Mutating a minibinder against a salmonid TNFR-Cys protein

This site mixes exposed strand backbone, cysteine-rich loops and hydrophobic patches bordered by charges. A binder must replace the water on those polar groups with hydrogen bonds while fitting side chains to an uneven surface. The target is a TNFR-Cys domain-containing protein from Salmoninae, possibly just one domain of it. All structures and binding effects here are computed, not measured.

Target: SSYSVTLKNLTNPLTIILVLESIGSCIACGRAEYRIGEECCPMCPPGNHVHKHCTKFTTTSCVSCIAFTFLDEPNGLMKCAPCSSCDSDLGLRVKQPCTSQSDDFCEPQEGFFCWFSNKNGCKIAQKHRSCKPGQYIHHTGTTSTDTVCSDCTGDTYSDGSLAACQSHTG

Starting binder, 81 residues: MPKRRKEGEVEAKIQVIDFGNGSYYLRMVVEIETRRGRRFRVIFRAFADDEEEMRRILEEYLEEFRRLQKVLRLIVEREAE

In silico complex, binder last:
């Protein structure tokens, strides 16, 4: 069965509770099967989706994902998922391209770090900050962390591009 | 520059499919549309091996939506400038 909910602006922390309470659990099929009505149908392998559900007389009909779609697990889904786009407006570029059995894997563009990520990879990247005059680069930014800038002290200086402040010498 | 008058509303749609074998498929699509019609979309998807994992992923999706709202609004604000 399928459950769906729409969230608009995060205004009520109870939303997750309501979604969780609406999902019933009933295990009726074996591990390599999915339920459709009164039937337990064999799942389709990765890279395929269900074309026709099984019946008492016929097994599940599976077909390959079409171009730019994928499924990476055995499944009972009627449609493959669209490959992610590594959106350059979100600071991303493709690291590994989509296949029928695996999604795109996105990474930050050059000079960017991953600002928002989960187990599916980087979702939003942001350009590294530049240190200001009077600051130095305490930690160079990586693909997962921003540049850390620190203030120069005393009568030392940096234009913001240096890894350490320099003293004035006469 | 014109005043900042319009923020697109960030919306998430969550779907959970119960396979009836103790496992689940989850999908969350988070998107925002600017007043100029440009759309930013971030998609999350997962298979869960049991009900406990499915519930944990839903809780993670809610927190990810909260964090993502702030980020997407900032991106839209930069575009409008």
């Amino acid at each position: 069965s399928s459950y769906s909910v729409t969230l608009k602006n995060l205004t009520n922390p109870l939303t997750i509770i309501l979604v969780l309470e609406s999902i019933g659990s009933c295990i009726a099929c074996g591990r390599a099967e999915y339920r459709i009505g009164e039937e337990c149908c064999p799942m389709c392998p990765p890279g395929n989706h269900v074309h026709k559900h099984c019946t008492k007389f016929t097994t599940t009909s599976c077909v390959s994902c079409i171009a730019f779609t994928f499924l990476d697990e055995p499944n009972g889904l009627m449609k493959c998922a669209p490959c992610s786009s590594c959106d350059s407006d979100l600071g991303l570029r493709v690291k590994q391209p989509c296949t029928s059995q695996s999604d795109d894997f996105c990474e930050p563009q050059e000079g960017f770090f991953c600002w928002f990520s989960n187990k599916n990879g980087c979702k939003i990247a942001q350009k590294h900050r530049s240190c200001k005059p009077g600051q130095y680069i305490h930690h160079t930014g990586t693909t997962s962390t921003d540049t850390v800038c620190s203030d120069c002290t005393g009568d030392t200086y940096s234009d913001g591009s240096l890894a350490a402040c320099q003293s004035h010498t006469g | 520059m014109p005043k900042r008058r319009k923020e697109g509303e960030v919306e998430a749609k969550i779907q959970v499919i119960d396979f009836g074998n103790g496992s689940y498929y989850l999908r969350m699509v988070v998107e925002i549309e600017t007043r100029r019609g440009r759309r930013f979309r971030v998609i999350f998807r997962a298979f869960a091996d049991d009900e406990e994992e499915m519930r944990r992923i839903l809780e993670e999706y809610l927190e990810e939506f909260r964090r993502l709202q702030k980020v997407l609004r900032l991106i839209v604000e930069r575009e409008a400038e």

The binder's first strand pairs with the target's N-terminal strand, and the following loop meets target residues 28–35. Its third strand and helix reach the region around target Phe116. Mutations always refer to the binder, and the parent is the best design so far.

Variant 1. When A12V+D18E is applied, predicted binding weakens greatly. Both first-strand positions keep their backbone hydrogen bonds, to target Leu7 and Ser1 respectively, but Val12 loses alanine's packing against Leu7. Elsewhere, bonds to target Ser2 and Arg31 disappear. These modest changes do not readily explain so large a drop.

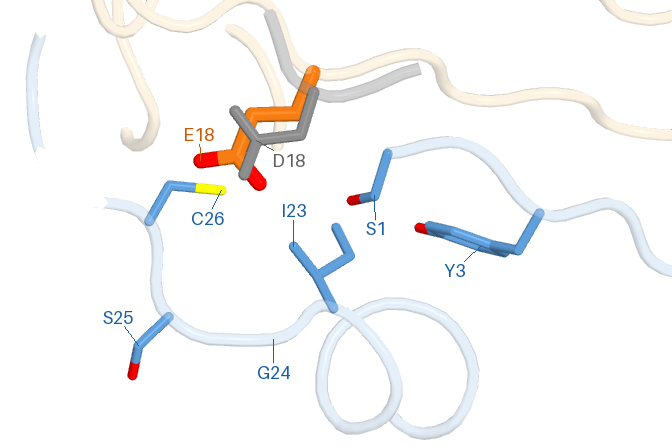
D18E near target Ser1 and Tyr3, with the old side chain gray, the new one orange and target residues blue. In every panel, a dashed line is a polar contact in that particular model; only those that persist from model to model count as bonds in the text.

Variant 2. Should V10L+G22V be made, modelled recognition continues about unaltered. Binder Val10 only grazes the target, whereas Leu10 hydrogen-bonds through its backbone to target Asn9. In the loop, Val22 loses glycine's faint contact, and binder Gly20 loses its bond to target Ala28. Gains and losses may cancel, and the parent stays.

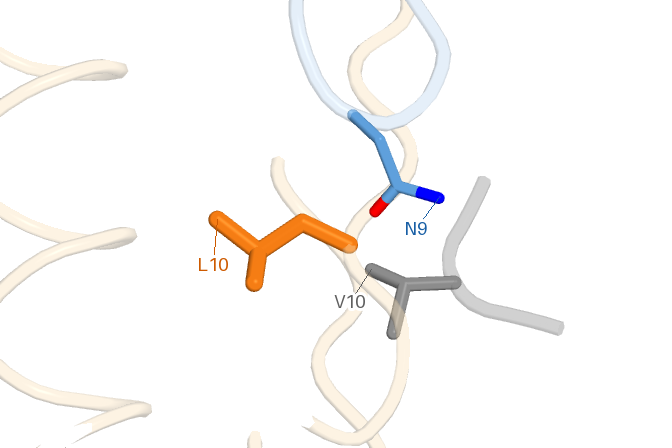
V10L beside target Asn9.

Variant 3. The R38E+L68E pair is predicted to underperform the parent. Binder Arg38, on the third strand, forms a salt bridge with target Asp89, and helical Leu68 rests against target Phe116 and Ile124. Neither glutamate holds a lasting contact. One plausibly faces a like charge, while the other offers a carboxylate to a greasy patch.

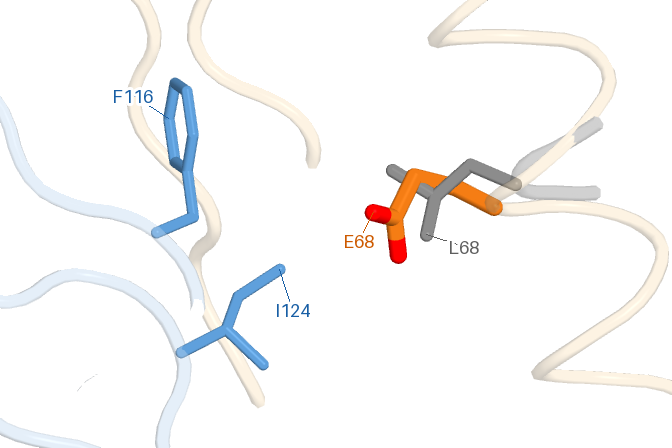
L68E with target Phe116 and Ile124.

Variant 4. Versus the parent, G20S+E64W is expected to bind far more weakly, with no reliable placement on the target. In the parent, loop Gly20 makes backbone bonds to target Ala28 and Cys29, and helical Glu64 touches target Phe116. Serine may distort the turn, or tryptophan may crowd the helix face.

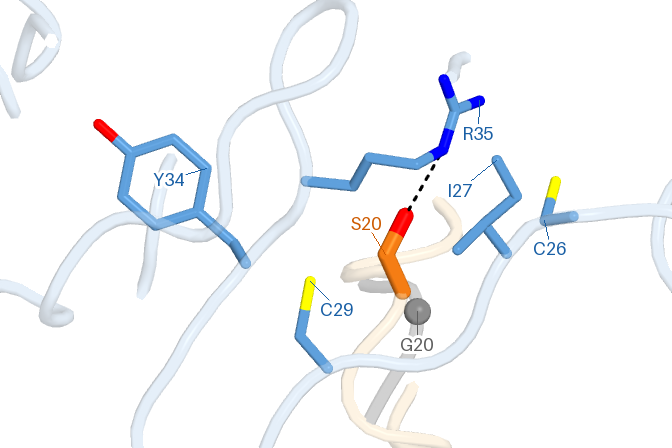
G20S with target Cys26, Cys29 and Arg35.

Variant 5. With D49E+Q69N, modelled binding persists almost unchanged. Loop Asp49 bonds through its backbone to target Arg31, which Glu49 merely brushes. Helical position 69 stays at the fringe of target Asn9 and Leu10. Both swaps preserve side-chain chemistry at apparently peripheral positions, and neither is kept.

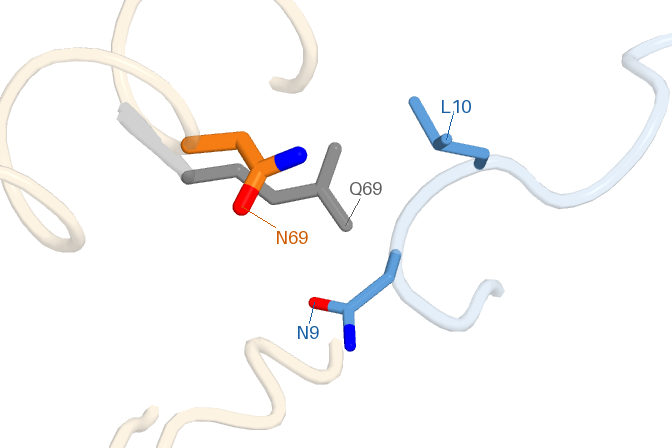
Q69N near target Asn9 and Leu10.

Variant 6. If D18N+M54H is introduced, predicted recognition stays level. Asn18 trades its backbone pairing with target Ser1 for side-on contact there and a bond to target Ser2. In the helix, His54 exchanges methionine's contact with target Ile23 for packing and a hydrogen bond with target Tyr3. The exchange looks even, so the parent stands.

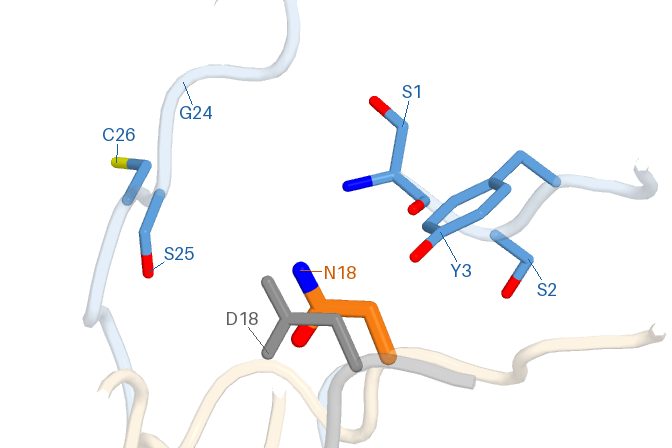
D18N beside target Ser1, Ser2 and Tyr3.

Variant 7. The V10L+A12L pair matches the parent in predicted binding. Leu10 again pairs with the backbone of target Asn9. Leu12 keeps its bond to target Leu7 but loses alanine's packing there. That same loss in variant 1 is therefore unlikely to explain its drop alone. Neither leucine is kept.

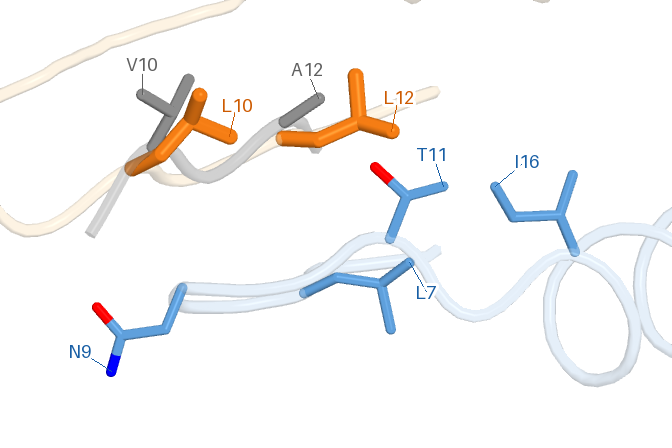
A12L and V10L with target Leu7 and Asn9.

Variant 8. Against the parent, G20D+L68E is computed to be a far weaker binder, and no dependable complex emerges. L68E still allowed a complex in variant 3, so suspicion falls on replacing binder Gly20. Glycine adopts backbone angles that other residues resist, which may enable its bonds to target Ala28 and Cys29.

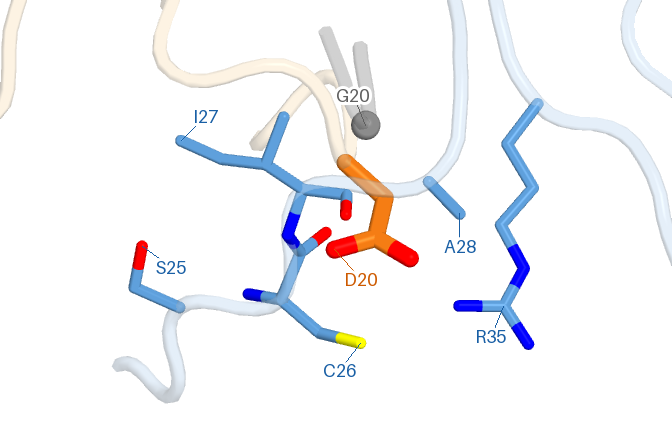
G20D laid onto the parent's pose, near target Cys26, Ala28 and Arg35.

Variant 9. When F19L+V71K is applied, predicted binding falls sharply. Loop Phe19 nestles among target Tyr34, Met43, Asn75, Gly76 and Leu77. Of these, Leu19 reaches only Met43, though its backbone bond to target Arg35 survives. Helical Lys71 retains valine's contact with target Trp115, adds a hydrogen bond there and shifts from Ile124 to Phe116. An underfilled pocket seems the likelier cause.

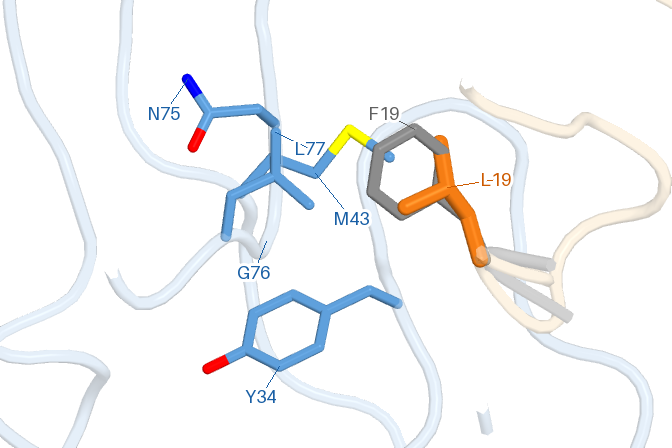
F19L among target Tyr34, Met43, Asn75, Gly76 and Leu77.

Variant 10. Should V10I+I17V be made, modelled recognition improves. Ile10 bonds through its backbone to target Asn9 and also lies against it, while Val17 keeps isoleucine's contact with target Leu77. Binder Arg38 switches from target Asp89 to Gln126. Leu10 made similar bonds without benefit, so isoleucine's added packing and preference for strands may matter, although neither mutation is tested alone. This becomes the parent.

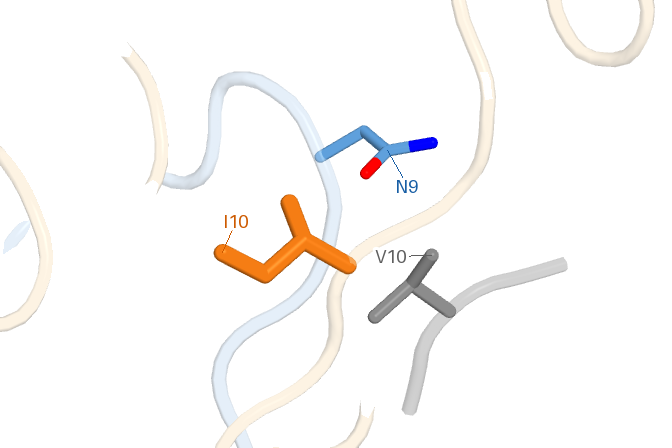
V10I beside target Asn9.

Variant 11. The A12L+I14P pair is predicted to underperform the new parent. The binder shifts, position 12 leaves target Leu7, position 14 leaves target Val5 and Ile16, and binder Ile10 loses its bonds to target Asn9. Leu12 was tolerated in variant 7, which implicates proline: it has no amide hydrogen to donate and tends to break strand pairing.

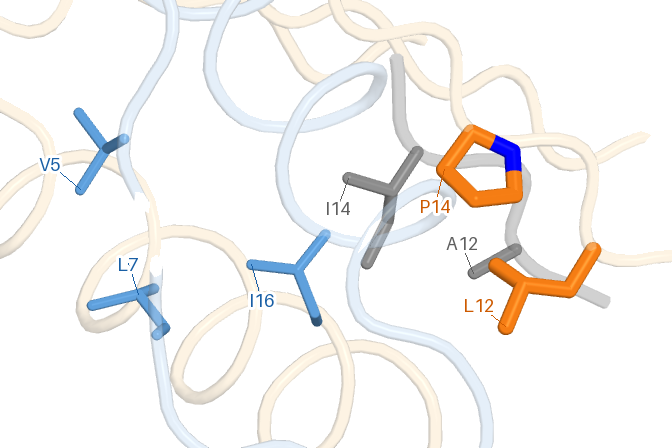
A12L and I14P with target Val5, Leu7 and Ile16.

Variant 12. Versus the parent, F19D+G20V is expected to bind far more weakly, and its position on the target is unresolved. Aspartate replaces the ring that sits against target Tyr34 and Met43 with a charge, and valine restricts the turn beside target Cys29. Either could disable the binder's loop.

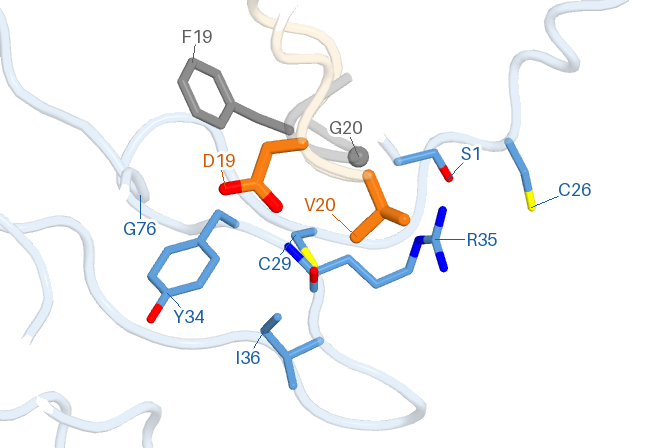
F19D and G20V laid onto the parent's pose, near target Cys29, Tyr34 and Arg35.

Variant 13. With V16W+D18L, predicted binding weakens drastically and no credible complex forms. In the parent, these first-strand residues pair with target Tyr3 and Ser1, and Val16 also touches target Ile23. Tryptophan may be too bulky for that space, while leucine removes polarity beside the target's N-terminus. Their effects cannot be separated.

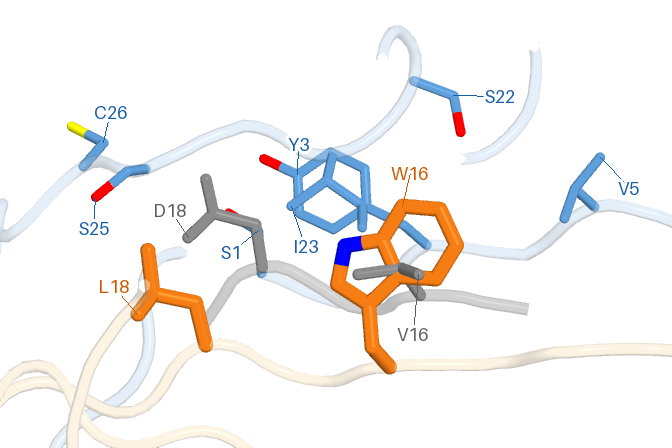
V16W and D18L with target Ser1, Tyr3 and Ile23.

Variant 14. If F19M+R67H is introduced, modelled recognition deteriorates steeply. Helical His67 preserves arginine's contact with target Phe116. Met19 keeps the backbone bond to target Arg35 but, within the pocket, touches only Asn75. As in variant 9, binder Gly20 also loses target Ala28, suggesting that the ring both fills the pocket and positions the loop.

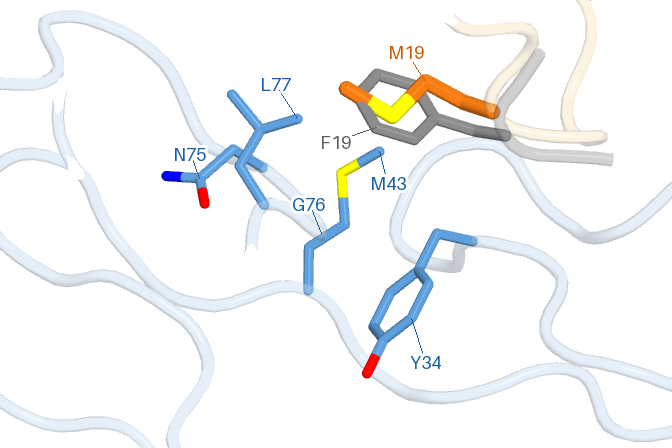
F19M among target Tyr34, Met43, Asn75, Gly76 and Leu77.

Variant 15. The Q15E+I43P pair is predicted to outperform the parent. First-strand Glu15 gives up glutamine's hydrogen bond to target Ser2. On the third strand, Pro43 makes a backbone bond to target Asn118, which isoleucine only skirted, and binder Val42 gains contact with target Phe116. Proline may hold its carbonyl in a favorable orientation, though the credit belongs to the pair. Both mutations are carried forward.

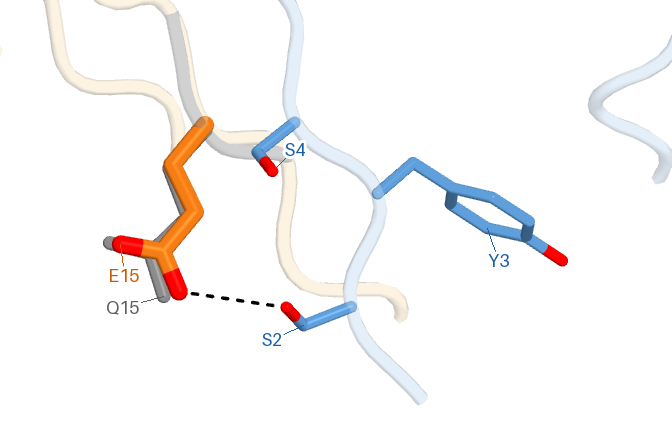
Q15E beside target Ser2, Tyr3 and Ser4.

Variant 16. Against the parent, F47W+D49E is computed to bind about equally well. Third-strand Trp47 keeps phenylalanine's contacts with target Glu73 and Asn75, adds Leu71 and hydrogen-bonds to Asp72. Glu49 retains the backbone bond to target Arg31. Binder Phe19 loses contact with Asn75, perhaps offsetting the gains, and the parent stays.

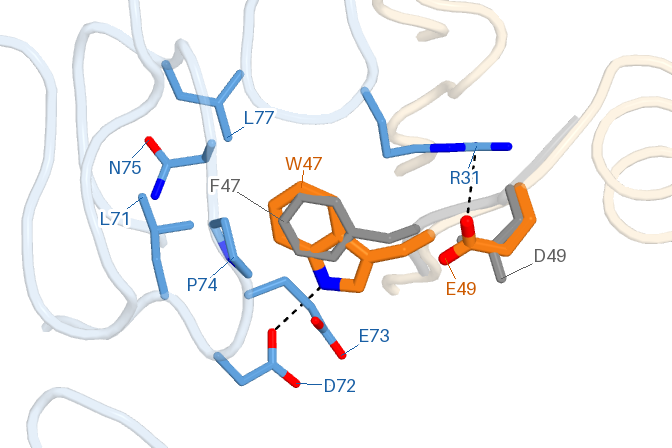
F47W and D49E with target Arg31, Leu71, Asp72, Glu73 and Asn75.

The best design overall is variant 15, carrying V10I+Q15E+I17V+I43P. It is predicted to bind far better than the start, with a confidently modelled interface.

Final binder: MPKRRKEGEIEAKIEVVDFGNGSYYLRMVVEIETRRGRRFRVPFRAFADDEEEMRRILEEYLEEFRRLQKVLRLIVEREAE

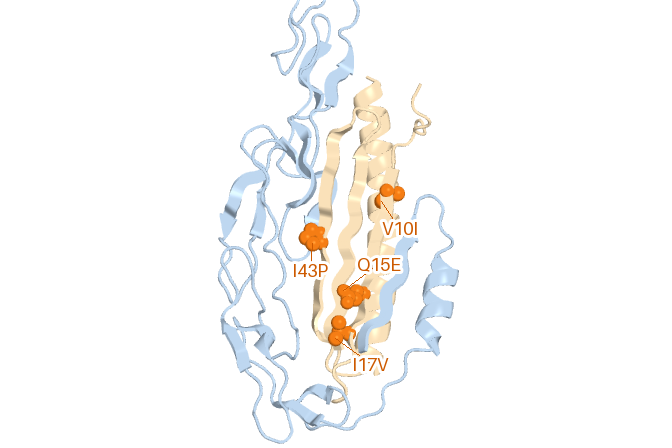
The final complex, with the target pale blue, the binder pale orange and side chains that differ from the start as orange spheres.

The predictions favor an unbroken strand, with binder positions 10, 12, 14, 16 and 18 pairing with target Asn9, Leu7, Val5, Tyr3 and Ser1. They favor isoleucine at 10, compact hydrophobic residues at 14, 16 and 17, and aspartate or asparagine at 18. In the binder's loop, they favor Phe19 in the pocket lined by target Tyr34, Met43 and Leu77, followed by Gly20. Every variant replacing either residue fares far worse, though each also carries another mutation.

Around target Trp115, Phe116 and Ile124, the models favor hydrophobic cover from binder Phe40, Val42, Phe44, Leu68 and Val71. Pro43, introduced with Glu15, accepts a bond from target Asn118, and binder position 47 accommodates either phenylalanine or tryptophan. With the caveat that all mutations come in pairs, the predictions argue against proline at binder position 14, tryptophan at 16, glutamate at 38 or 68, a nonaromatic residue at 19 and a side chain at 20.